Scientist: The target is an SsgA family sporulation and cell division regulator from Actinomycetes: MTSATDFVHQPFTLWGTGDQIEVHAAFLAYGKDCPNTVEVVFTRHDGSDSCSSYLVARAVLAAGLVRPASDGTFTVGPHARPDWLIVTLPMGEQARGYYADAVVLRAFLDATAQLVPMEVAA

The starting binder is a nanobody, numbered sequentially along its chain: EVKLVESGGGLVQPGGSLRLSCAASGFTVSNYLMGWYRQTPGKQRDLVADIDNDSDIYYGDSVKGRFTISRDNTKNTVYLQMNSLKPEDTAVYYCARENIGGPGNYHYWGQGTQVTVSS

This is the structural model for those sequences.
Amino acid sequence: MTSATDFVHQPFTLWGTGDQIEVHAAFLAYGKDCPNTVEVVFTRHDGSDSCSSYLVARAVLAAGLVRPASDGTFTVGPHARPDWLIVTLPMGEQARGYYADAVVLRAFLDATAQLVPMEVAA
Amino acid sequence: EVKLVESGGGLVQPGGSLRLSCAASGFTVSNYLMGWYRQTPGKQRDLVADIDNDSDIYYGDSVKGRFTISRDNTKNTVYLQMNSLKPEDTAVYYCARENIGGPGNYHYWGQGTQVTVSS
């Protein structure tokens, strides 16, 4: 996890199973000029150079660490394995589900809170 | 149609062993994260063990060293070998395909099989 004075960037690997076997290199990006919003940037691990970017409420990501939460067709929630998340990305006309690392997301959110504190009360 | 059928539960004395089976149809078990959960009345289902498509395995702390998850791809079946059983292991055991599809569809479940360890 790296941060600059005004920005936080964090690699956020996504992996899948079954008919969602692609592994995606993804990044979380946050800047204090857009304090309520996280950019999720990802590419497909299928040889394509295509890149997608989605804006997600920071509060939804934080809620997803403890219970299922959504921001449109983007969803995030804890898996039964400790420190695993289930994440659903809007991939064009269909949503796709992936696993992700909750420790990474928590560290990223903590770093964003150093730039702009989160609201204590929901 | 995704279908999971558990078998092998029963009544056993403390220190005994059981082997649970989960016969799957409608999909290939080796392509998915397959798990065993257990539930006692009034509590949520707890993850006991799971095995992913790369044969990476997780065990809950209370069963590590006593239980073994495995699969037989020729029979499309997942197993849970339970050794050194304790009364605390008494529960309904469920097989799951741990689904990562769209909202509202987290897991596919079997019907469950009762395991009772008499004290």
């Amino acid at each position: 996890m790296t941060s600059a004075t005004d920005f936080v960037h964090q690699p956020f690997t996504l992996w899948g199973t079954g008919d969602q076997i692609e592994v995606h290199a993804a990044f979380l990006a946050y800047g204090k000029d857009c304090p309520n919003t996280v950019e999720v940037v990802f590419t497909r691990h299928d040889g394509s150079d295509s890149c997608s970017s989605y804006l997600v409420a920071r509060a939804v990501l934080a809620a997803g660490l403890v219970r299922p939460a959504s921001d449109g067709t983007f969803t995030v929630g804890p898996h039964a394995r400790p420190d695993w998340l289930i994440v659903t990305l809007p991939m064009g006309e269909q949503a796709r589900g992936y696993y992700a690392d909750a420790v990474v997301l928590r560290a990223f959110l903590d770093a964003t809170a150093q730039l702009v504190p989160m609201e204590v009360a929901a | 149609e995704v279908k999971l059928v558990e078998s092998g539960g029963g009544l056993v004395q403390p220190g005994g062993s059981l082997r649970l089976s989960c016969a799957a149809s409608g999909f290939t078990v080796s392509n998915y994260l397959m798990g065993w959960y257990r539930q006692t009345p009034g509590k949520q289902r707890d993850l006991v063990a799971d095995i992913d498509n790369d044969s990476d395995i997780y065990y809950g702390d209370s069963v590590k060293g006593r239980f073994t998850i495995s699969r037989d791809n020729t029979k499309n079946t997942v197993y849970l070998q339970m050794n050194s059983l304790k009364p605390e292991d008494t529960a309904v055991y469920y097989c799951a395909r741990e689904n990562i599809g769209g909202p509202g569809n987290y897991h596919y479940w079997g019907q469950g099989t009762q395991v009772t360890v008499s004290s």

Where does it sit?

Colleague: Across target strands bearing Trp84, Ile86 and Ala95 to Tyr99, and two target loops, around Gly18 and Arg81. The binder's CDR1 reaches the first loop, CDR2 and the framework meet the second, and CDR3 lies on the strands. All these structures, and the outcomes that follow, are computed rather than measured.

Scientist: Is Y58W predicted to make a better binder?

Colleague: No, a comparable one. In CDR2, the binder's Tyr58 rests against target Arg81 and Pro82, and tryptophan does the same, so the larger ring seems to add little. The starting sequence remains the working design.

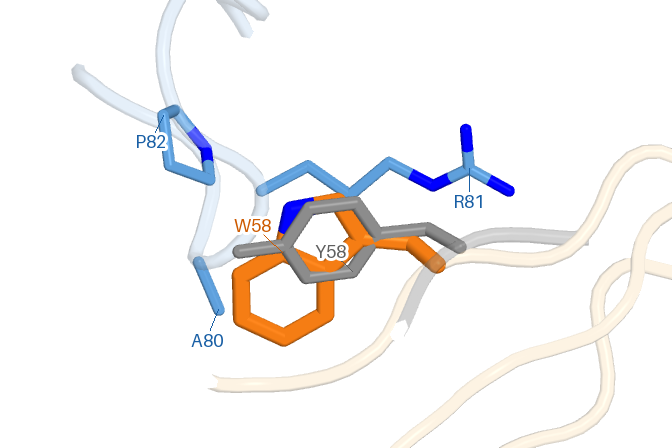
Y58W beside target Ala80, Arg81 and Pro82, with the old side chain gray, the new one orange and target residues blue. The close-ups each come from a single predicted structure, whose polar contacts are dashed; only those that persist from model to model count as bonds in the text.

Scientist: Would D56Q change how it binds?

Colleague: Yes, predicted binding is far weaker. The binder's Asp56, also in CDR2, makes a salt bridge and a backbone hydrogen bond to target Arg81. The variant cannot be placed reliably, but glutamine is neutral, so the missing charge is a plausible cause.

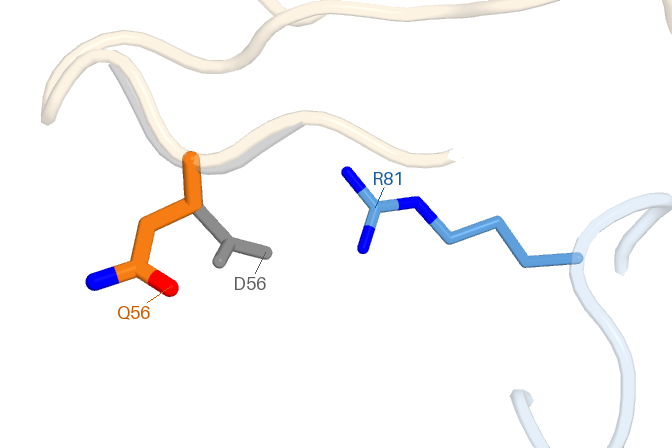
D56Q overlaid on the earlier pose, beside target Arg81.

Scientist: With N31L/L33E in CDR1, would binding suffer?

Colleague: Yes, it is predicted to suffer badly. The binder's Asn31 pairs backbone to backbone with target Gly18, and its Leu33 leans on target Tyr99. No dependable pose emerges for the variant. A charge in leucine's nonpolar spot could be costly, though this trial cannot separate the two mutations.

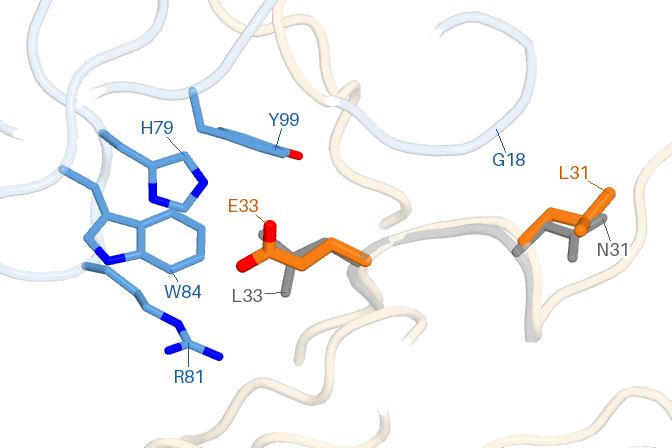
N31L/L33E overlaid on the earlier pose, near target Gly18, Trp84 and Tyr99.

Scientist: Is I100F, in CDR3, expected to bind better?

Colleague: No, about the same. The binder's Ile100 lies against target Ile86, Gly97, Tyr98 and Tyr99. Phenylalanine keeps those contacts except Tyr98, which suggests this patch accepts a bigger hydrophobic group without rewarding it.

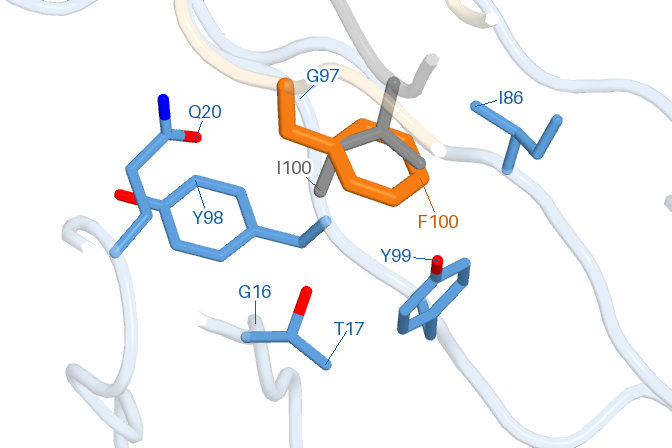
I100F with target Ile86, Gly97, Tyr98 and Tyr99.

Scientist: Would G102Q make any difference?

Colleague: Yes, predicted binding is stronger, and it joins the working design. Neither residue at this CDR3 position holds a steady contact with the target. Nearby, the binder's Glu98 settles against target His79 and trades its backbone hydrogen bond to target Tyr99 for a side-chain one. Replacing glycine may restrain the loop, but the contacts don't clearly explain the gain.

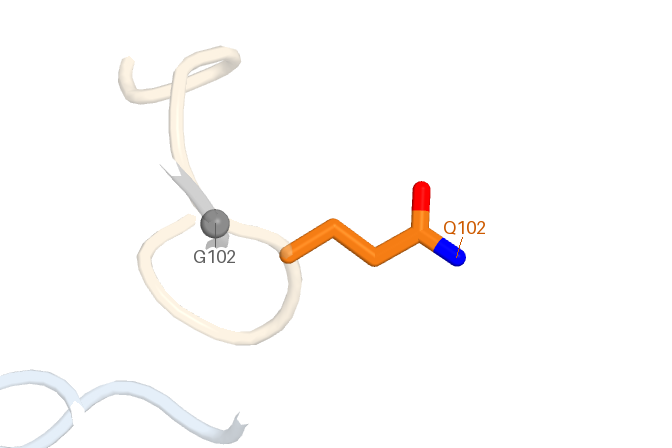
G102Q, with no target residue close enough to draw.

Scientist: Would N99D/I100V hurt binding?

Colleague: No, it is predicted to improve, and both mutations are carried forward. The binder's Asn99 has no lasting contact, while aspartate just grazes target Thr17. The binder's Val100 keeps isoleucine's packing and adds a backbone-to-backbone hydrogen bond with target Gly97. A smaller side chain may let the backbones approach, though neither mutation can take the credit alone.

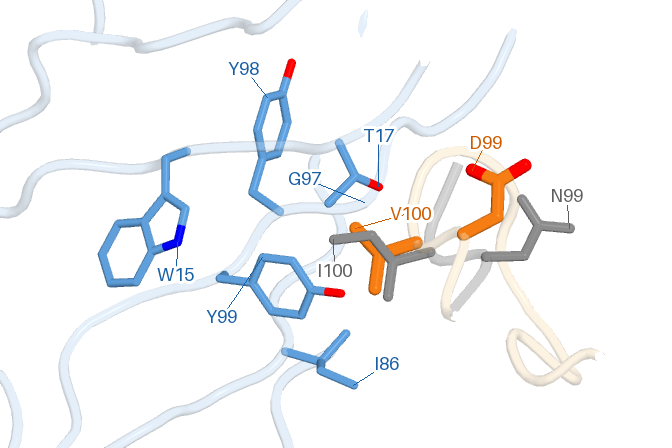
N99D/I100V with target Thr17, Ile86, Gly97 and Tyr99.

Scientist: Does N53L/V100K come out ahead of that design?

Colleague: No, it is predicted far worse. In CDR2, the binder's Asn53 only brushes target Gly16 and Ile21, whereas leucine packs against target Thr17 and Ile21. But the binder's Lys100 abandons valine's strand contacts, hydrogen bond included, for target Thr17. I suspect a charged side chain suits that largely nonpolar patch poorly.

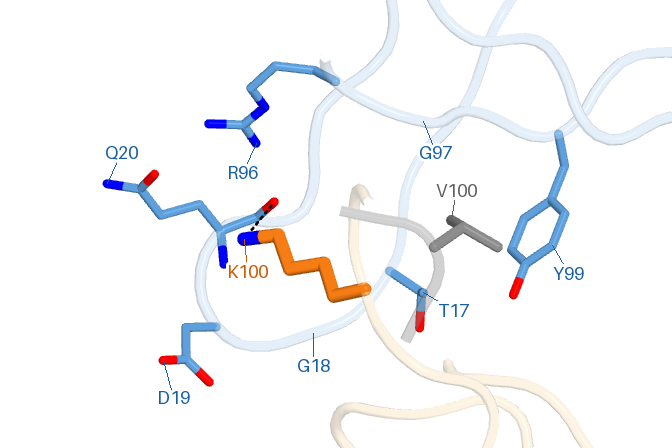
V100K with target Thr17, Gly97 and Tyr99.

Scientist: Would D52I/P103S alter binding?

Colleague: Yes, it is modelled as stronger, and both enter the working design. The binder's Asp52 only skims target Arg81 and Trp84, while isoleucine rests on target Thr17. In CDR3, serine gives up proline's contacts with target Thr88 and Ala95, but the binder's Gln102 and Asn105 now reach target Ala95 and Ile86, respectively.

The binder's Val100 loses target Ile86, and the backbone bond to target Gly97 now comes from the binder's Gly101. Target Tyr99 gains packing from the binder's Glu98 and loses it from Leu33. Either the new nonpolar contact or the resettled CDR3 could be responsible.

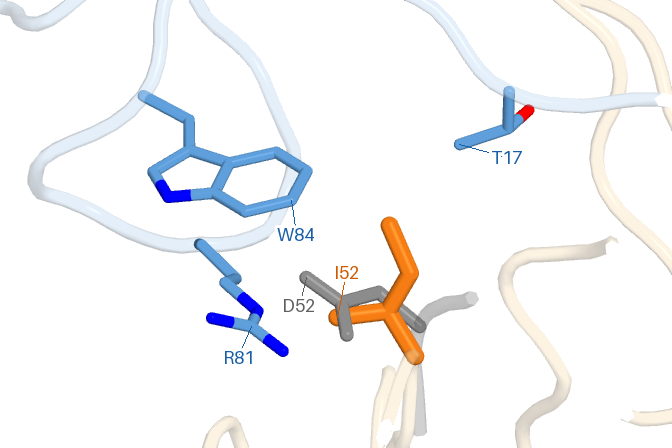
D52I with target Thr17, Arg81 and Trp84.

Scientist: If D50K is made, does binding suffer?

Colleague: Yes, severely, by the prediction. The binder's Asp50, in CDR2, sits against target Arg81 and forms a salt bridge with it. The variant has no trustworthy pose, but lysine would put a positive charge beside arginine, probably turning attraction into repulsion.

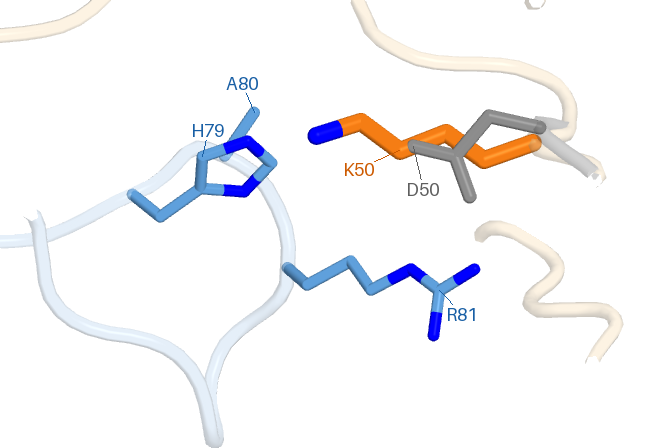
D50K overlaid on the earlier pose, near target His79, Ala80 and Arg81.

Scientist: Is D50T/Y58D the better binder?

Colleague: No, it is predicted far worse, with no reliable placement. It removes both the binder's Asp50 salt bridge to target Arg81 and the ring covering target Arg81 and Pro82. An acid at binder position 58 apparently cannot make up for those losses.

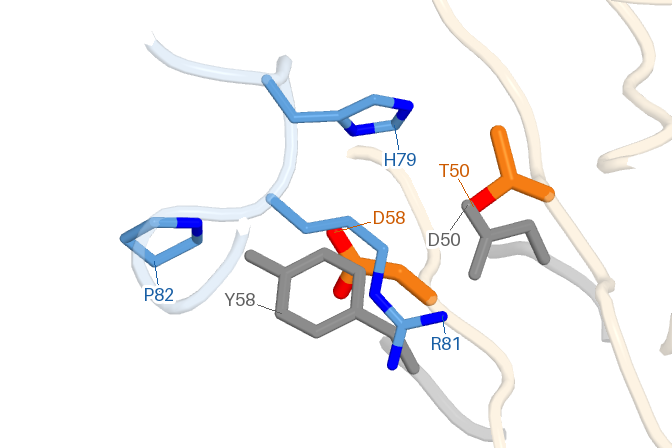
D50T/Y58D with target His79, Arg81 and Pro82.

Scientist: Would D56E/G101P bind any differently?

Colleague: Yes, much more weakly in the prediction. Glutamate keeps the charge but loses the salt bridge and backbone bond to target Arg81, making only glancing contact, so length may matter too. Proline, which has no amide hydrogen to donate, loses glycine's backbone bond to target Gly97. Either loss could account for the drop.

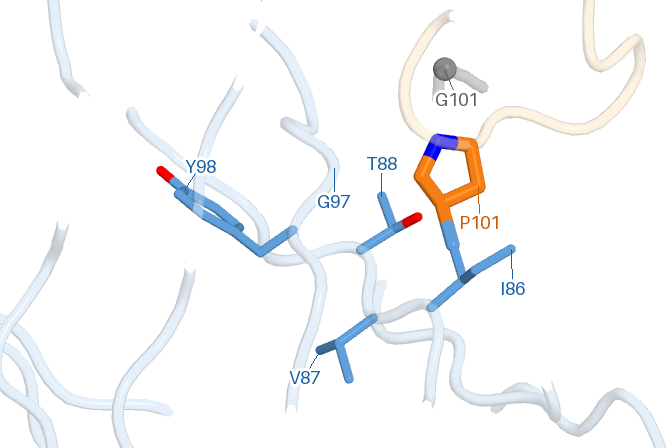
G101P near target Ile86, Thr88 and Gly97, with the old binder overlaid on the new pose.

Scientist: Would N105Y cost any binding?

Colleague: Yes, predicted binding falls. The binder's Asn105, in CDR3, touches target Ile86, as does tyrosine. Over in CDR1, the binder's Asn31 swaps its backbone bond with target Gly18 for one to Thr17. The bulkier ring may nudge the binder, but the local contacts leave the loss unexplained.

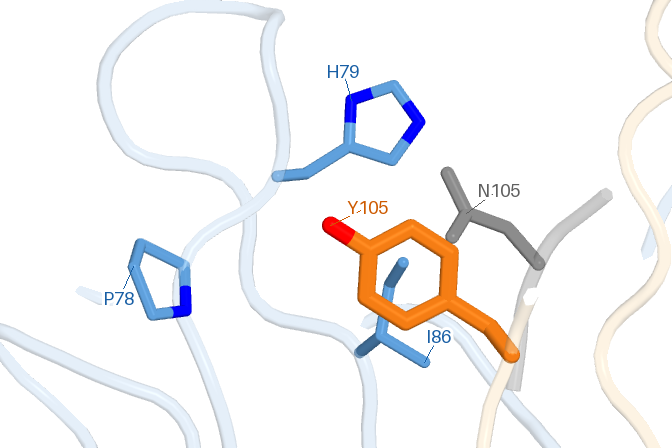
N105Y with target Pro78, His79 and Ile86.

Scientist: Is L33V/N105F predicted to do better than the working design?

Colleague: No, worse. Valine keeps leucine's current contact with target Trp84 and adds Tyr99, while phenylalanine keeps target Ile86 and adds His79. Yet the binder's Ile52 comes off target Thr17, and its Glu98 stops packing against target Tyr99. Both trials with a ring at binder position 105 fare worse, hinting that bulk there is unhelpful, although valine may contribute.

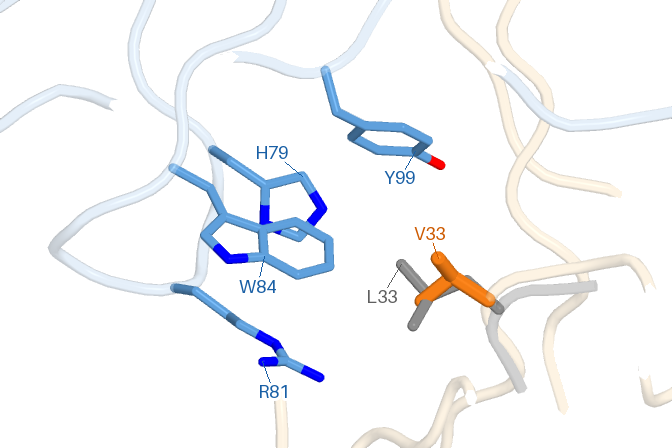
L33V with target His79, Arg81, Trp84 and Tyr99.

Scientist: Would L33E by itself change binding?

Colleague: Yes, it is computed to be far weaker. Glutamate exchanges leucine's packing against target Trp84 for hydrogen bonds to target His79 and Tyr99. The whole binder shifts: its Asn31 and Tyr32 let go of target Gly18, and its Glu98 loses the hydrogen bond to target His79. The two glutamates may compete for partners, so new hydrogen bonds need not mean a better interface.

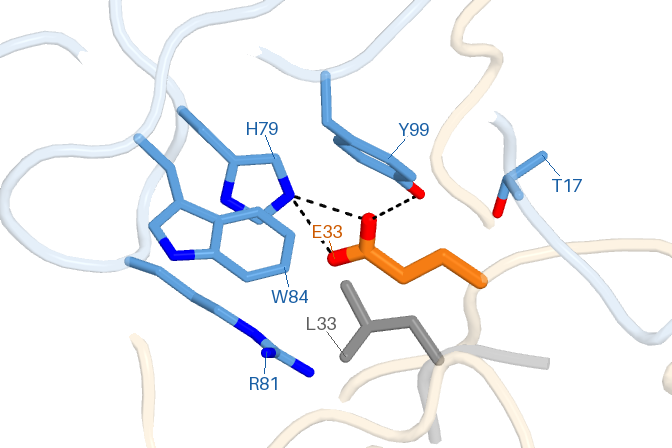
L33E with target His79, Trp84 and Tyr99.

Scientist: Does binding suffer with D56Y?

Colleague: Yes, the predicted loss is large. Tyrosine retains the backbone hydrogen bond to target Arg81 but cannot form the salt bridge, and contacts around target Thr17 and Gly18 rearrange. Taken with the glutamine and glutamate variants, this suggests the position needs both aspartate's charge and its short reach.

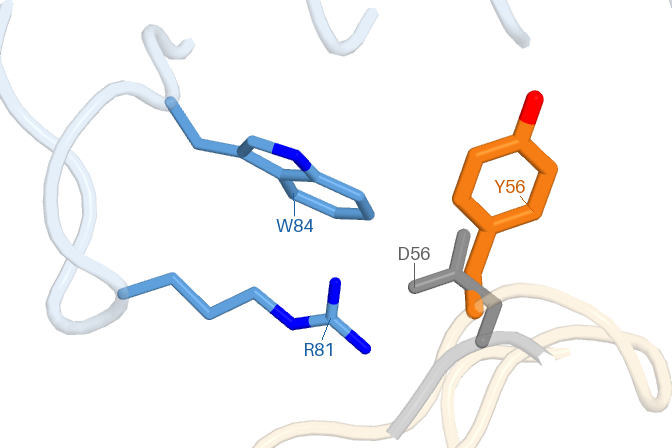
D56Y with target Arg81 and Trp84.

Scientist: Is G101L expected to be an improvement?

Colleague: No, it is predicted worse. The binder's Gly101 bonds to the backbone of target Gly97, whereas leucine merely brushes that strand and target Thr17. The pose moves, and the binder's Asp56 loses its backbone bond to target Arg81. As with proline, a side chain here seems to obstruct the close approach that glycine allows.

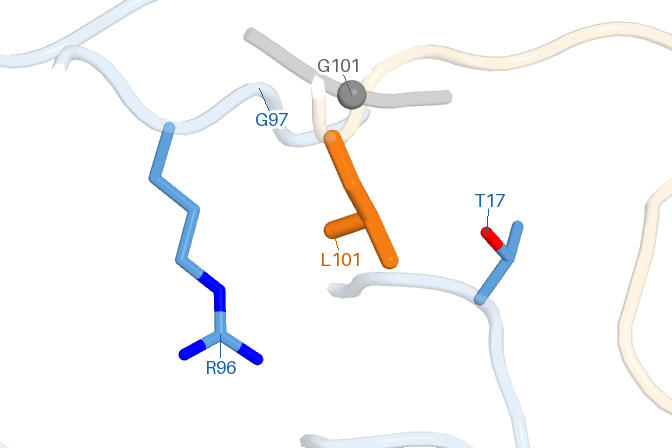
G101L with target Thr17, Arg96 and Gly97.

Scientist: Would V100K alone make a difference?

Colleague: Yes, modelled binding is much weaker. The binder's Val100 covers target Gly97, Tyr98 and Tyr99, but lysine keeps only Gly97, and the neighbouring backbone bond from the binder's Gly101 disappears. Since isoleucine, phenylalanine and valine are all accommodated, charge is a likelier problem than size.

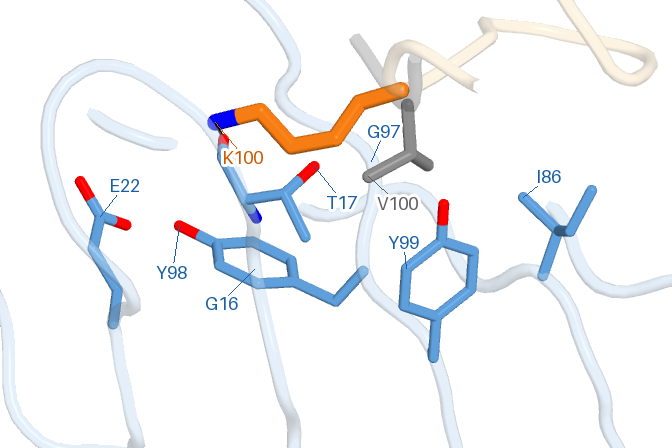
V100K with target Ile86, Gly97, Tyr98 and Tyr99.

Scientist: Would D50Y/Y58D weaken binding?

Colleague: Yes, greatly, according to the prediction, and no credible pose results. The binder's acid and ring, both contacting target Arg81, trade places. The composition is unchanged, so their arrangement around the arginine appears to be what counts.

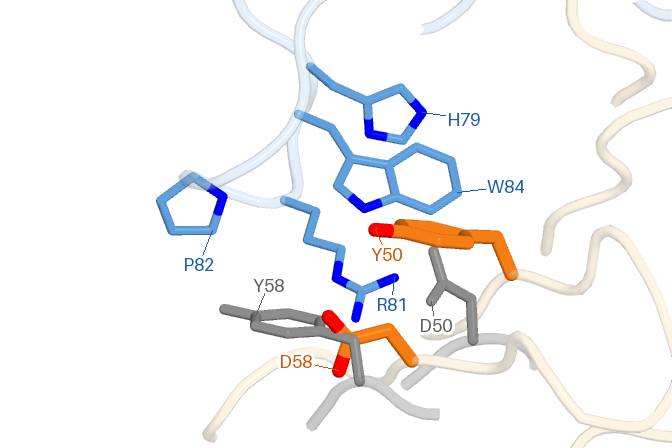
D50Y/Y58D with target His79, Arg81, Pro82 and Trp84.

Scientist: Which design is best overall?

Colleague: The one carrying D52I/N99D/I100V/G102Q/P103S: EVKLVESGGGLVQPGGSLRLSCAASGFTVSNYLMGWYRQTPGKQRDLVADIINDSDIYYGDSVKGRFTISRDNTKNTVYLQMNSLKPEDTAVYYCAREDVGQSGNYHYWGQGTQVTVSS

It is predicted to bind far better than the start, with moderate confidence in the modelled interface.

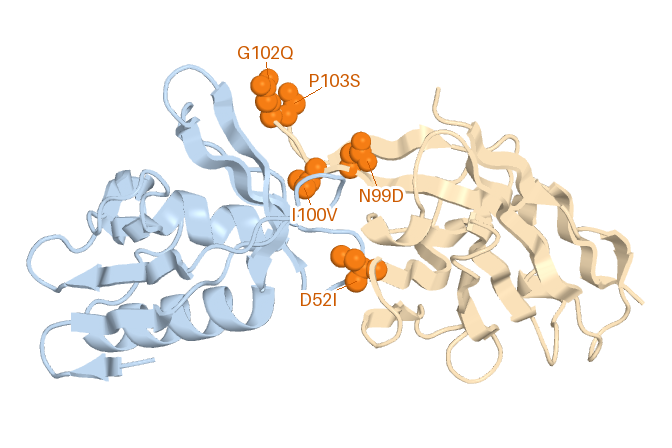
The final complex, with the target pale blue, the binder pale orange and side chains that differ from the start as orange spheres.

Scientist: So what does this target want from a binder?

Colleague: Around target Arg81, the predictions favor aspartates at binder positions 50 and 56, with tyrosine or tryptophan at 58. Along the target strand from Gly97 to Tyr99, they favor a hydrophobic residue at binder position 100 and glycine at 101 for backbone pairing. The binder's Leu33 supplies nonpolar contact with target Trp84, and its Glu98, never varied, hydrogen-bonds to target His79 and Tyr99. Its Asn31 and Tyr32 hold the target's Gly18 loop.

Glutamine is favored over glycine at binder position 102, while the other retained mutations are supported only as pairs. On the binder, the predictions argue against an acid at 33, lysine at 100, aromatic rings at 105, a side chain at 101, and replacing either aspartate that pairs with target Arg81.